The target is a DUF4279 domain-containing protein from Pseudomonadota.

Target sequence: MGALEYSVATLRFFGDDLVPDEISALLSGSPTASRHKGQELKSKNGVVGIAKTGSWRLTATRREPEDLEAQIFEILDQLTQDLSMWAQLSSRYQPDLFCGIFMAKSNDGLALSAKAMLALGQRGISLGLDIYDPTS

Starting minibinder sequence: MSLKERLIELFIKFAKEVMGDKYDAELYLNLVDLFSEALAESPEIDLEEIKKKLRKKAKEKFVYAFAGITLAEAYDWIDKIIDELEKEVN

Predicted starting complex, target first:
């Protein structure tokens, strides 16, 4: 595994009909952030916005140096191991693991174990990689 | 109103205009707050330096993941908004 500078990973569900408490109940876990469609959001500056869709997100601890595999299991170990609950959610919301991968140099590598790939696949979680060189 | 307060009001206006129908409230509100932070950290108002700070903050806070966009796309939003600010104050 190459020496990547750091990684960030977040499990995400999006949907116009998404009810965050329903996701939390089925997954037996709490999000780091969530919203429902139409929810009023306020900034620290008092600015108001309206959520265009619902979301449920669980973000792993940032890993420096990179350890995407540890982040995958950090997230999944907090949540239900019952694949029938995952099947219900994945058929409806198509969850993804959205990852920021920040390279230490212009030519780095990333590897995932078969176990990690199976864990994501069994749960219907797609993997999205947003990869940047050190100048980004 | 101070120059910094005026710049925050303009940032809010242009963020809504630039994003248009691709508006995501959580990204927008996070960017407003990060812009306000960058202004507060800046003893002099230099929009090019503030843009660099805002880009760095957006990257470090992972705010683009909320909107389902890449970091490069978030940078494009930031750049467009700051460009509108520069037109208004020059």
């Amino acid at each position: 595994m190459g020496a990547l500078e750091y990684s960030v990973a977040t499990l995400r569900f999006f949907g116009d009909d998404l009810v965050p408490d329903e996701i939390s109940a089925l997954l037996s876990g709490s999000p780091t952030a969530s919203r429902h469609k139409g929810q009023e959001l306020k900034s620290k500056n008092g600015v108001v916005g309206i959520a265009k869709t619902g979301s449920w997100r669980l973000t792993a601890t940032r890993r420096e140096p990179e350890d995407l595999e540890a982040q995958i299991f950090e997230i999944l170990d907090q949540l239900t191991q019952d694949l029938s609950m995952w099947a219900q959610l994945s058929s409806r919301y198509q969850p993804d693991l959205f990852c920021g991968i920040f390279m230490a140099k212009s030519n780095d590598g990333l590897a995932l174990s078969a176990k990690a790939m199976l864990a994501l696949g069994q749960r219907g979680i797609s993997l999205g990689l947003d990869i940047y060189d050190p100048t980004s | 109103m101070s120059l910094k307060e005026r710049l925050i009001e303009l940032f809010i206006k242009f963020a809504k205009e630039v994003m248009g129908d691709k508006y995501d409230a959580e990204l927008y509100l996070n960017l407003v707050d990060l812009f306000s932070e960058a202004l507060a950290e800046s003893p002099e108002i230099d929009l090019e330096e503030i843009k660099k700070k805002l880009r760095k903050k957006a990257k470090e806070k992972f705010v683009y993941a909320f909107a389902g966009i890449t970091l490069a796309e978030a940078y494009d939003w930031i750049d467009k908004i700051i460009d509108e600010l520069e037109k208004e104050v020059n």

Every structure and binding outcome described here is computed rather than measured.

The first candidate carries Asp33Tyr, in helix 2 of the binder, and is predicted to bind more weakly. Aspartate rests against target Ser43 and Lys44 and hydrogen-bonds to Asn45 and the Lys44 backbone, whereas tyrosine only grazes Asn45. A small carboxylate probably suits this target loop better than a large ring. The starting sequence remains the working design.

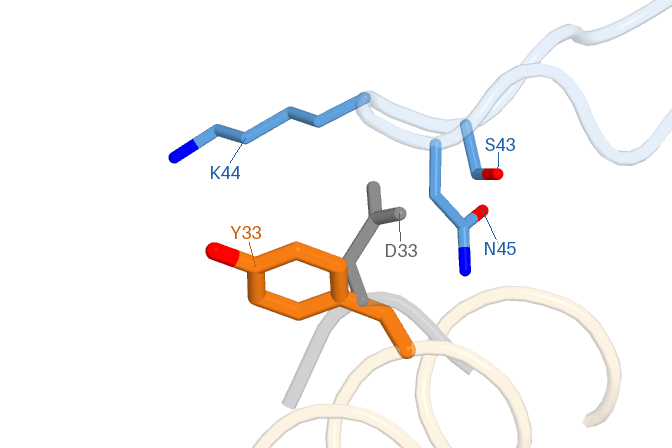
Asp33Tyr beside target Ser43, Lys44 and Asn45, with the old side chain gray, the new one orange and target residues blue. Each close-up shows one of several predicted models, with close polar atoms joined by dashes; the text counts only contacts that most of the models share.

Leu71Lys, in helix 4, is predicted to impair binding and is set aside. Leucine lies against target Phe102 and Tyr132 while its backbone hydrogen-bonds to Asp130 and Tyr132. Lysine still touches Tyr132 and bonds to target Ser136, but loses Phe102 and the backbone bonds. This aromatic patch appears to prefer a nonpolar partner.

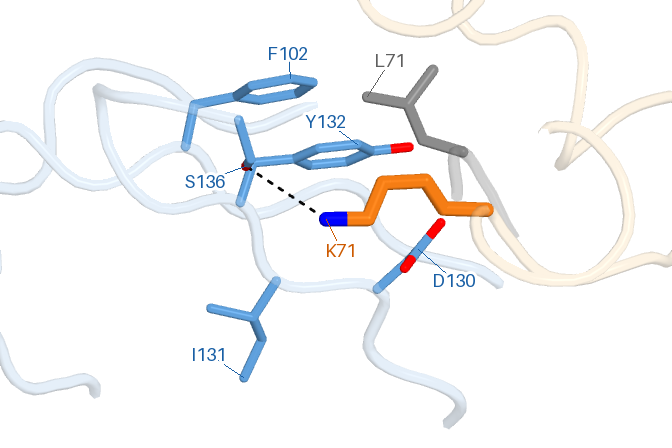
Leu71Lys near target Phe102, Asp130, Tyr132 and Ser136.

With Phe66Ala, in the loop between helices 3 and 4, computed binding goes up. The ring's contact with target Arg57 gives way to a backbone hydrogen bond with target Arg35, although binder Asp21 loses its bond to target Lys52. Removing bulk may let the loop settle more favorably. This candidate becomes the working design.

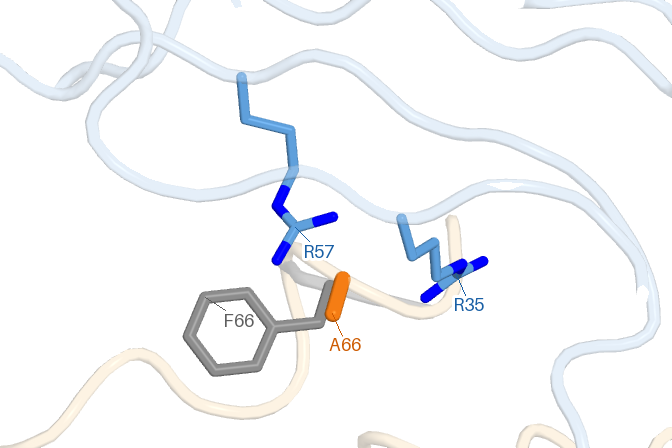
Phe66Ala with target Arg35 and Arg57.

Phe62Tyr, in the same loop, leaves predicted binding about the same. Either ring contacts target Val8 and Phe98; tyrosine gives up Thr10 and adds hydrogen bonds to the backbone of Phe98 and Gly100. These may only repay the cost of drawing a hydroxyl out of water. Phenylalanine stays.

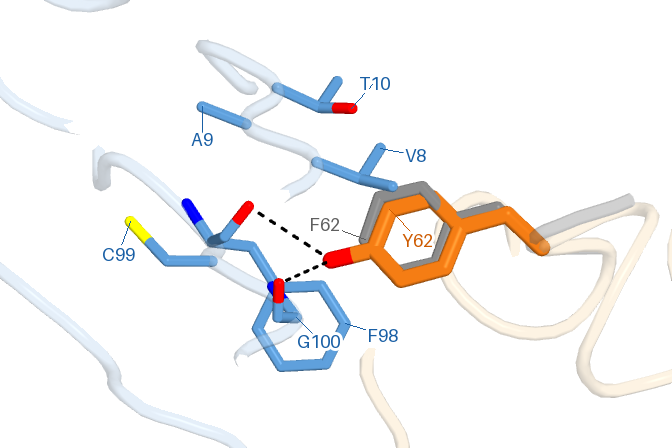
Phe62Tyr among target Val8, Thr10, Phe98 and Gly100.

The helix 4 mutation Tyr75Phe is predicted to be harmless, but brings no gain and is not kept. Tyrosine merely brushes target Ser136, and phenylalanine has no lasting contact, so the hydroxyl seems to contribute little.

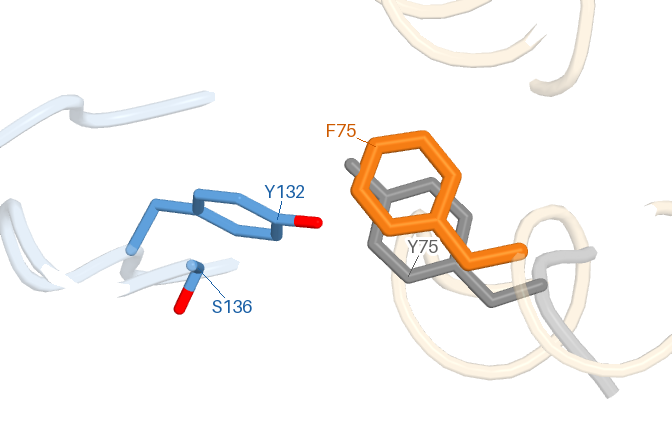
Tyr75Phe near target Tyr132 and Ser136.

Tyr23Phe, in the loop before helix 2, makes essentially no difference to computed binding. Contact with target Lys52 dwindles to a light touch, which suggests that this packing is dispensable. The working design keeps tyrosine.

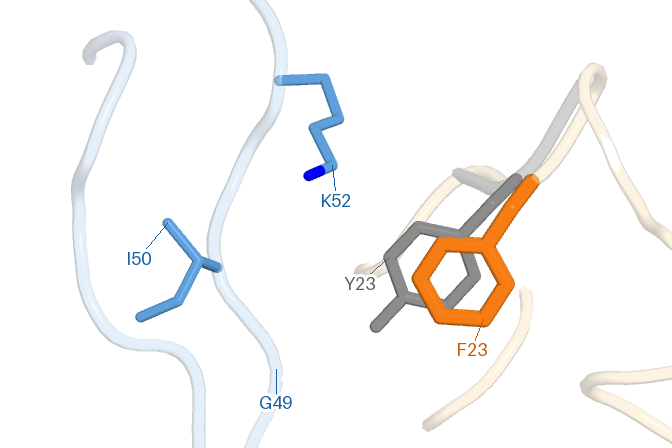
Tyr23Phe beside target Gly49, Ile50 and Lys52.

A candidate with Glu26Trp, in helix 2, is predicted to bind much more weakly and is dropped. Glutamate forms salt bridges with target Arg35 and Arg57. Tryptophan instead leans on target Ala33 and Arg35, and binder Ala66 loses its backbone bond to Arg35. A neutral ring is apparently a poor substitute for negative charge beside these arginines.

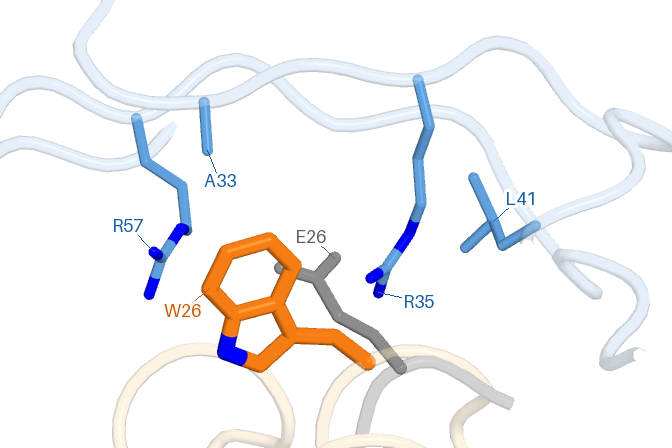
Glu26Trp with target Ala33, Arg35, Leu41 and Arg57.

Together, Ala25Met and Glu26Gly in helix 2 are predicted to be very harmful, and neither is retained. In the working design, Ala25 sits against target Gly49 and Ile50. The candidate cannot be placed reliably on the target, so its contacts are unknown. Losing the glutamate's salt bridges is a plausible cause, but methionine's bulk or glycine's tendency to loosen helices could contribute.

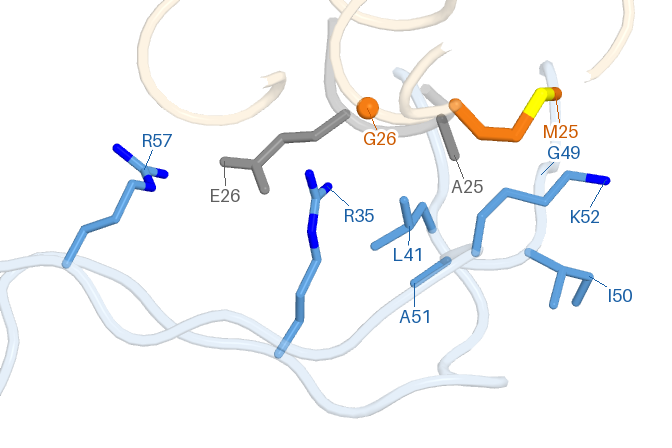
Ala25Met and Glu26Gly with target Arg35, Gly49, Ile50 and Arg57.

Computed binding goes down sharply with Gly68Val, in the loop before helix 4, and the mutation is discarded. Glycine lightly touches target Arg12 and Phe14, while the valine candidate has no dependable bound arrangement, so contacts cannot explain the loss. A side chain that branches next to the backbone may distort this loop.

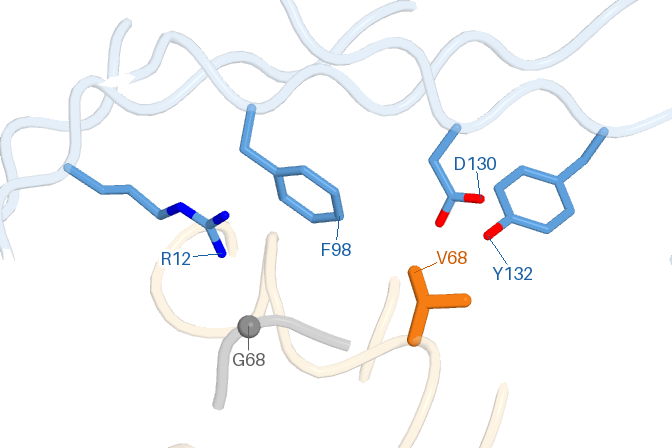
Gly68Val laid onto the earlier design's pose, with target Arg12, Phe98, Asp130 and Tyr132.

Glu26Arg is predicted to impair binding severely, so glutamate stays. The candidate's position on the target is uncertain, but the mutation replaces the partner of target Arg35 and Arg57 with a charge expected to repel them. Alongside the other substitutions here, it points to a need for an acidic side chain.

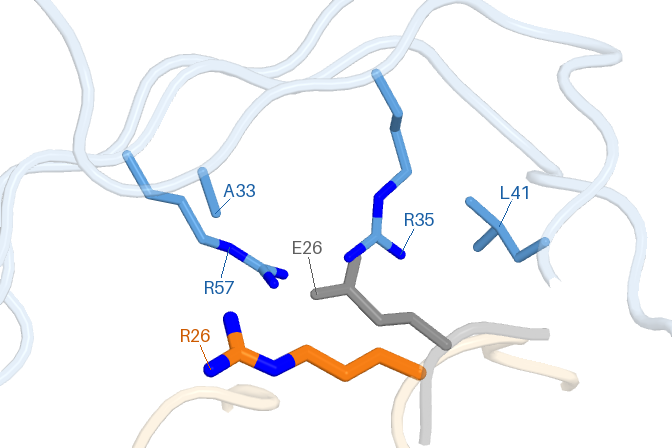
Glu26Arg with target Ala33, Arg35, Leu41 and Arg57.

The Asp33Leu candidate is predicted to bind more weakly and is not carried forward. Leucine makes no persistent target contact, forfeiting aspartate's hydrogen bonds to target Lys44 and Asn45. Since both tyrosine and the smaller leucine fall short, lost polar bonding is a likelier explanation than ring size alone.

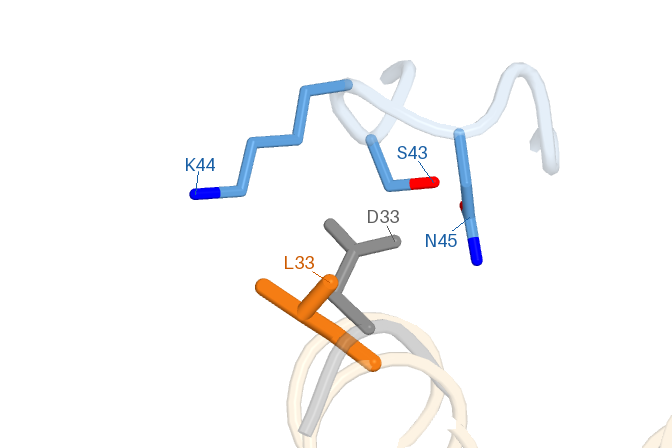
Asp33Leu beside target Ser43, Lys44 and Asn45.

Gly68Arg is predicted to improve binding greatly and joins the working design. Arginine lies against target Phe14, which glycine hardly reached. Nearby, binder Ala67 gains a backbone hydrogen bond to target Arg12, and binder Phe62 gains contact with target Ala9 and Thr59, although binder Ala65 leaves target Phe98. The position evidently has room for a side chain: unlike valine, arginine is unbranched near the backbone and may reach the aromatic ring without straining the loop.

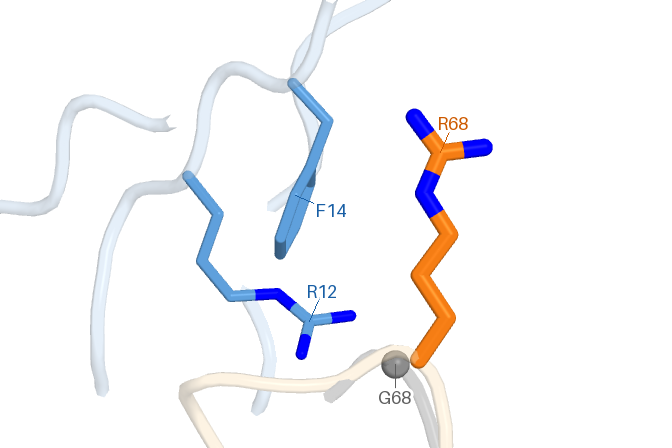
Gly68Arg with target Arg12 and Phe14.

When Phe62Val and Ile69Trp are combined in that loop, computed binding goes down steeply, and both are rejected. Phe62 spans target Val8, Ala9, Thr10, Thr59 and Phe98, whereas valine meets only Phe102. Position 69 skims the target with either side chain, and binder Asp24 loses its salt bridge to target Arg35. Uncovering the strand surface beneath the ring probably matters, though the effects of the two mutations cannot be separated.

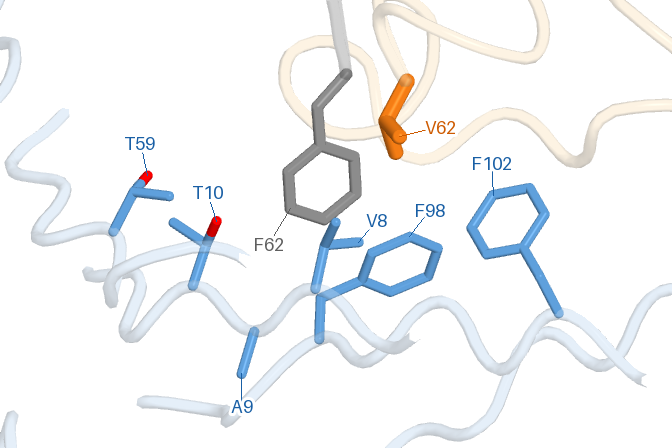
Phe62Val among target Val8, Thr10, Thr59, Phe98 and Phe102.

Lys59Leu in helix 3, paired with Ala67Trp in the following loop, is predicted to be very harmful, leaving the working design as it is. Leucine keeps lysine's contact with target Phe102 but loses Tyr6 and the hydrogen bond to the Ser136 backbone. Tryptophan preserves the backbone bond to target Arg12, while binder Phe62 slips off target Val8 and Ala9. Either mutation could be responsible.

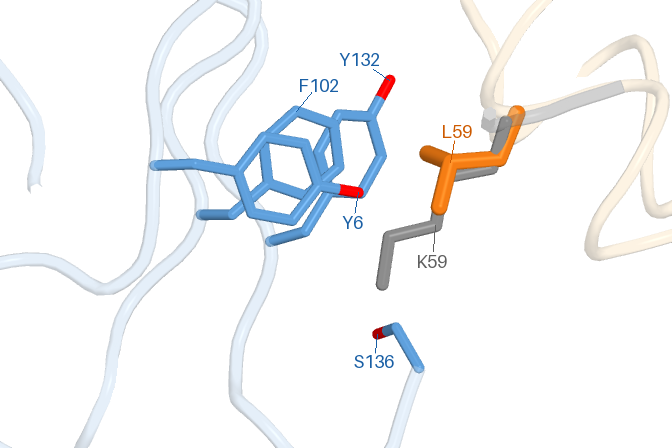
Lys59Leu near target Tyr6, Phe102, Tyr132 and Ser136.

A candidate combining Val32Ile in helix 2 with Ala67Asp is predicted to bind more tightly, and both mutations enter the working design. The slightly larger isoleucine settles against target Val47, which valine only brushed. Aspartate maintains the backbone bond to target Arg12 and may suit its positive charge. Elsewhere, binder Gly20 and Asp21 gain backbone bonds to target Lys52, while binder Tyr23, Ala25 and Tyr28 lose some packing. Neither mutation can be credited alone.

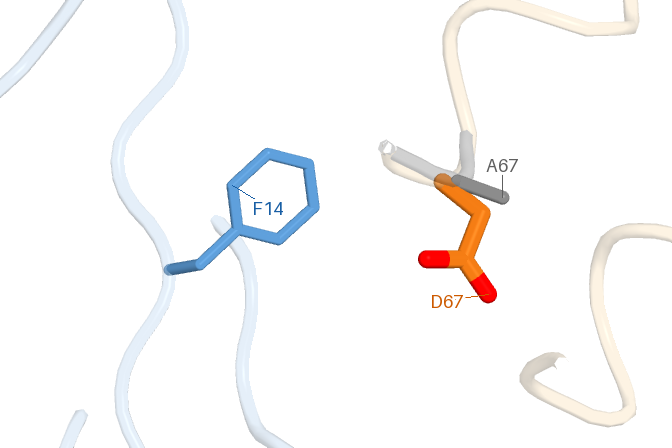
Ala67Asp with target Phe14.

Asp67Phe is predicted to impair binding greatly, so aspartate is retained. The backbone bond to target Arg12 survives, and local contacts do not explain the drop. Farther away, the backbone bonds from binder Gly20 and Asp21 to target Lys52 disappear as the earlier packing returns. Poor tolerance of bulky aromatics at position 67 would fit both this result and the candidate containing Ala67Trp.

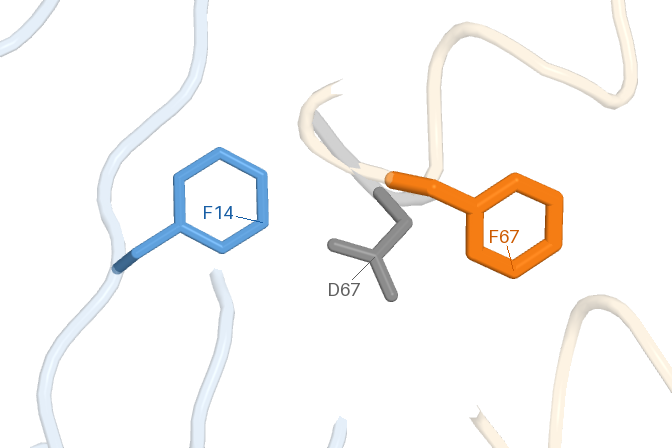
Asp67Phe with target Phe14.

The best design overall carries Val32Ile, Phe66Ala, Ala67Asp and Gly68Arg. It is predicted to bind much more tightly than the starting design, with a confidently modelled interface.

Final sequence: MSLKERLIELFIKFAKEVMGDKYDAELYLNLIDLFSEALAESPEIDLEEIKKKLRKKAKEKFVYAADRITLAEAYDWIDKIIDELEKEVN

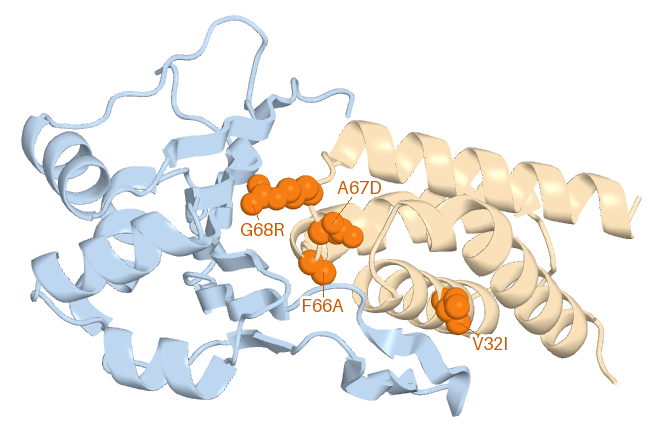
The final complex, with the target pale blue, the binder pale orange and side chains that differ from the start as orange spheres.

Against this target, the predictions favor acidic side chains on binder helix 2: Glu26 to pair with target Arg35 and Arg57, and Asp33 to hydrogen-bond to the loop around target Lys44. They also favor an aromatic ring at binder position 62, over target Val8 and Phe98, and nonpolar Leu71 against target Phe102 and Tyr132. Binder Lys59 and Ile32 belong to the preferred design, though their support comes only from paired mutations.

In the binder loop before helix 4, whose backbone bonds to target Arg12 and Arg35, the preferred pattern is small Ala66, Asp67 and long, flexible Arg68. In the final model, that arginine rests on target Phe14 and forms a salt bridge with target Asp96, despite lying near the like charge of Arg12. The predictions argue against removing or reversing the charge at binder position 26, hydrophobic replacements at 33, bulky rings at 66 or 67, valine at 68 and lysine at 71.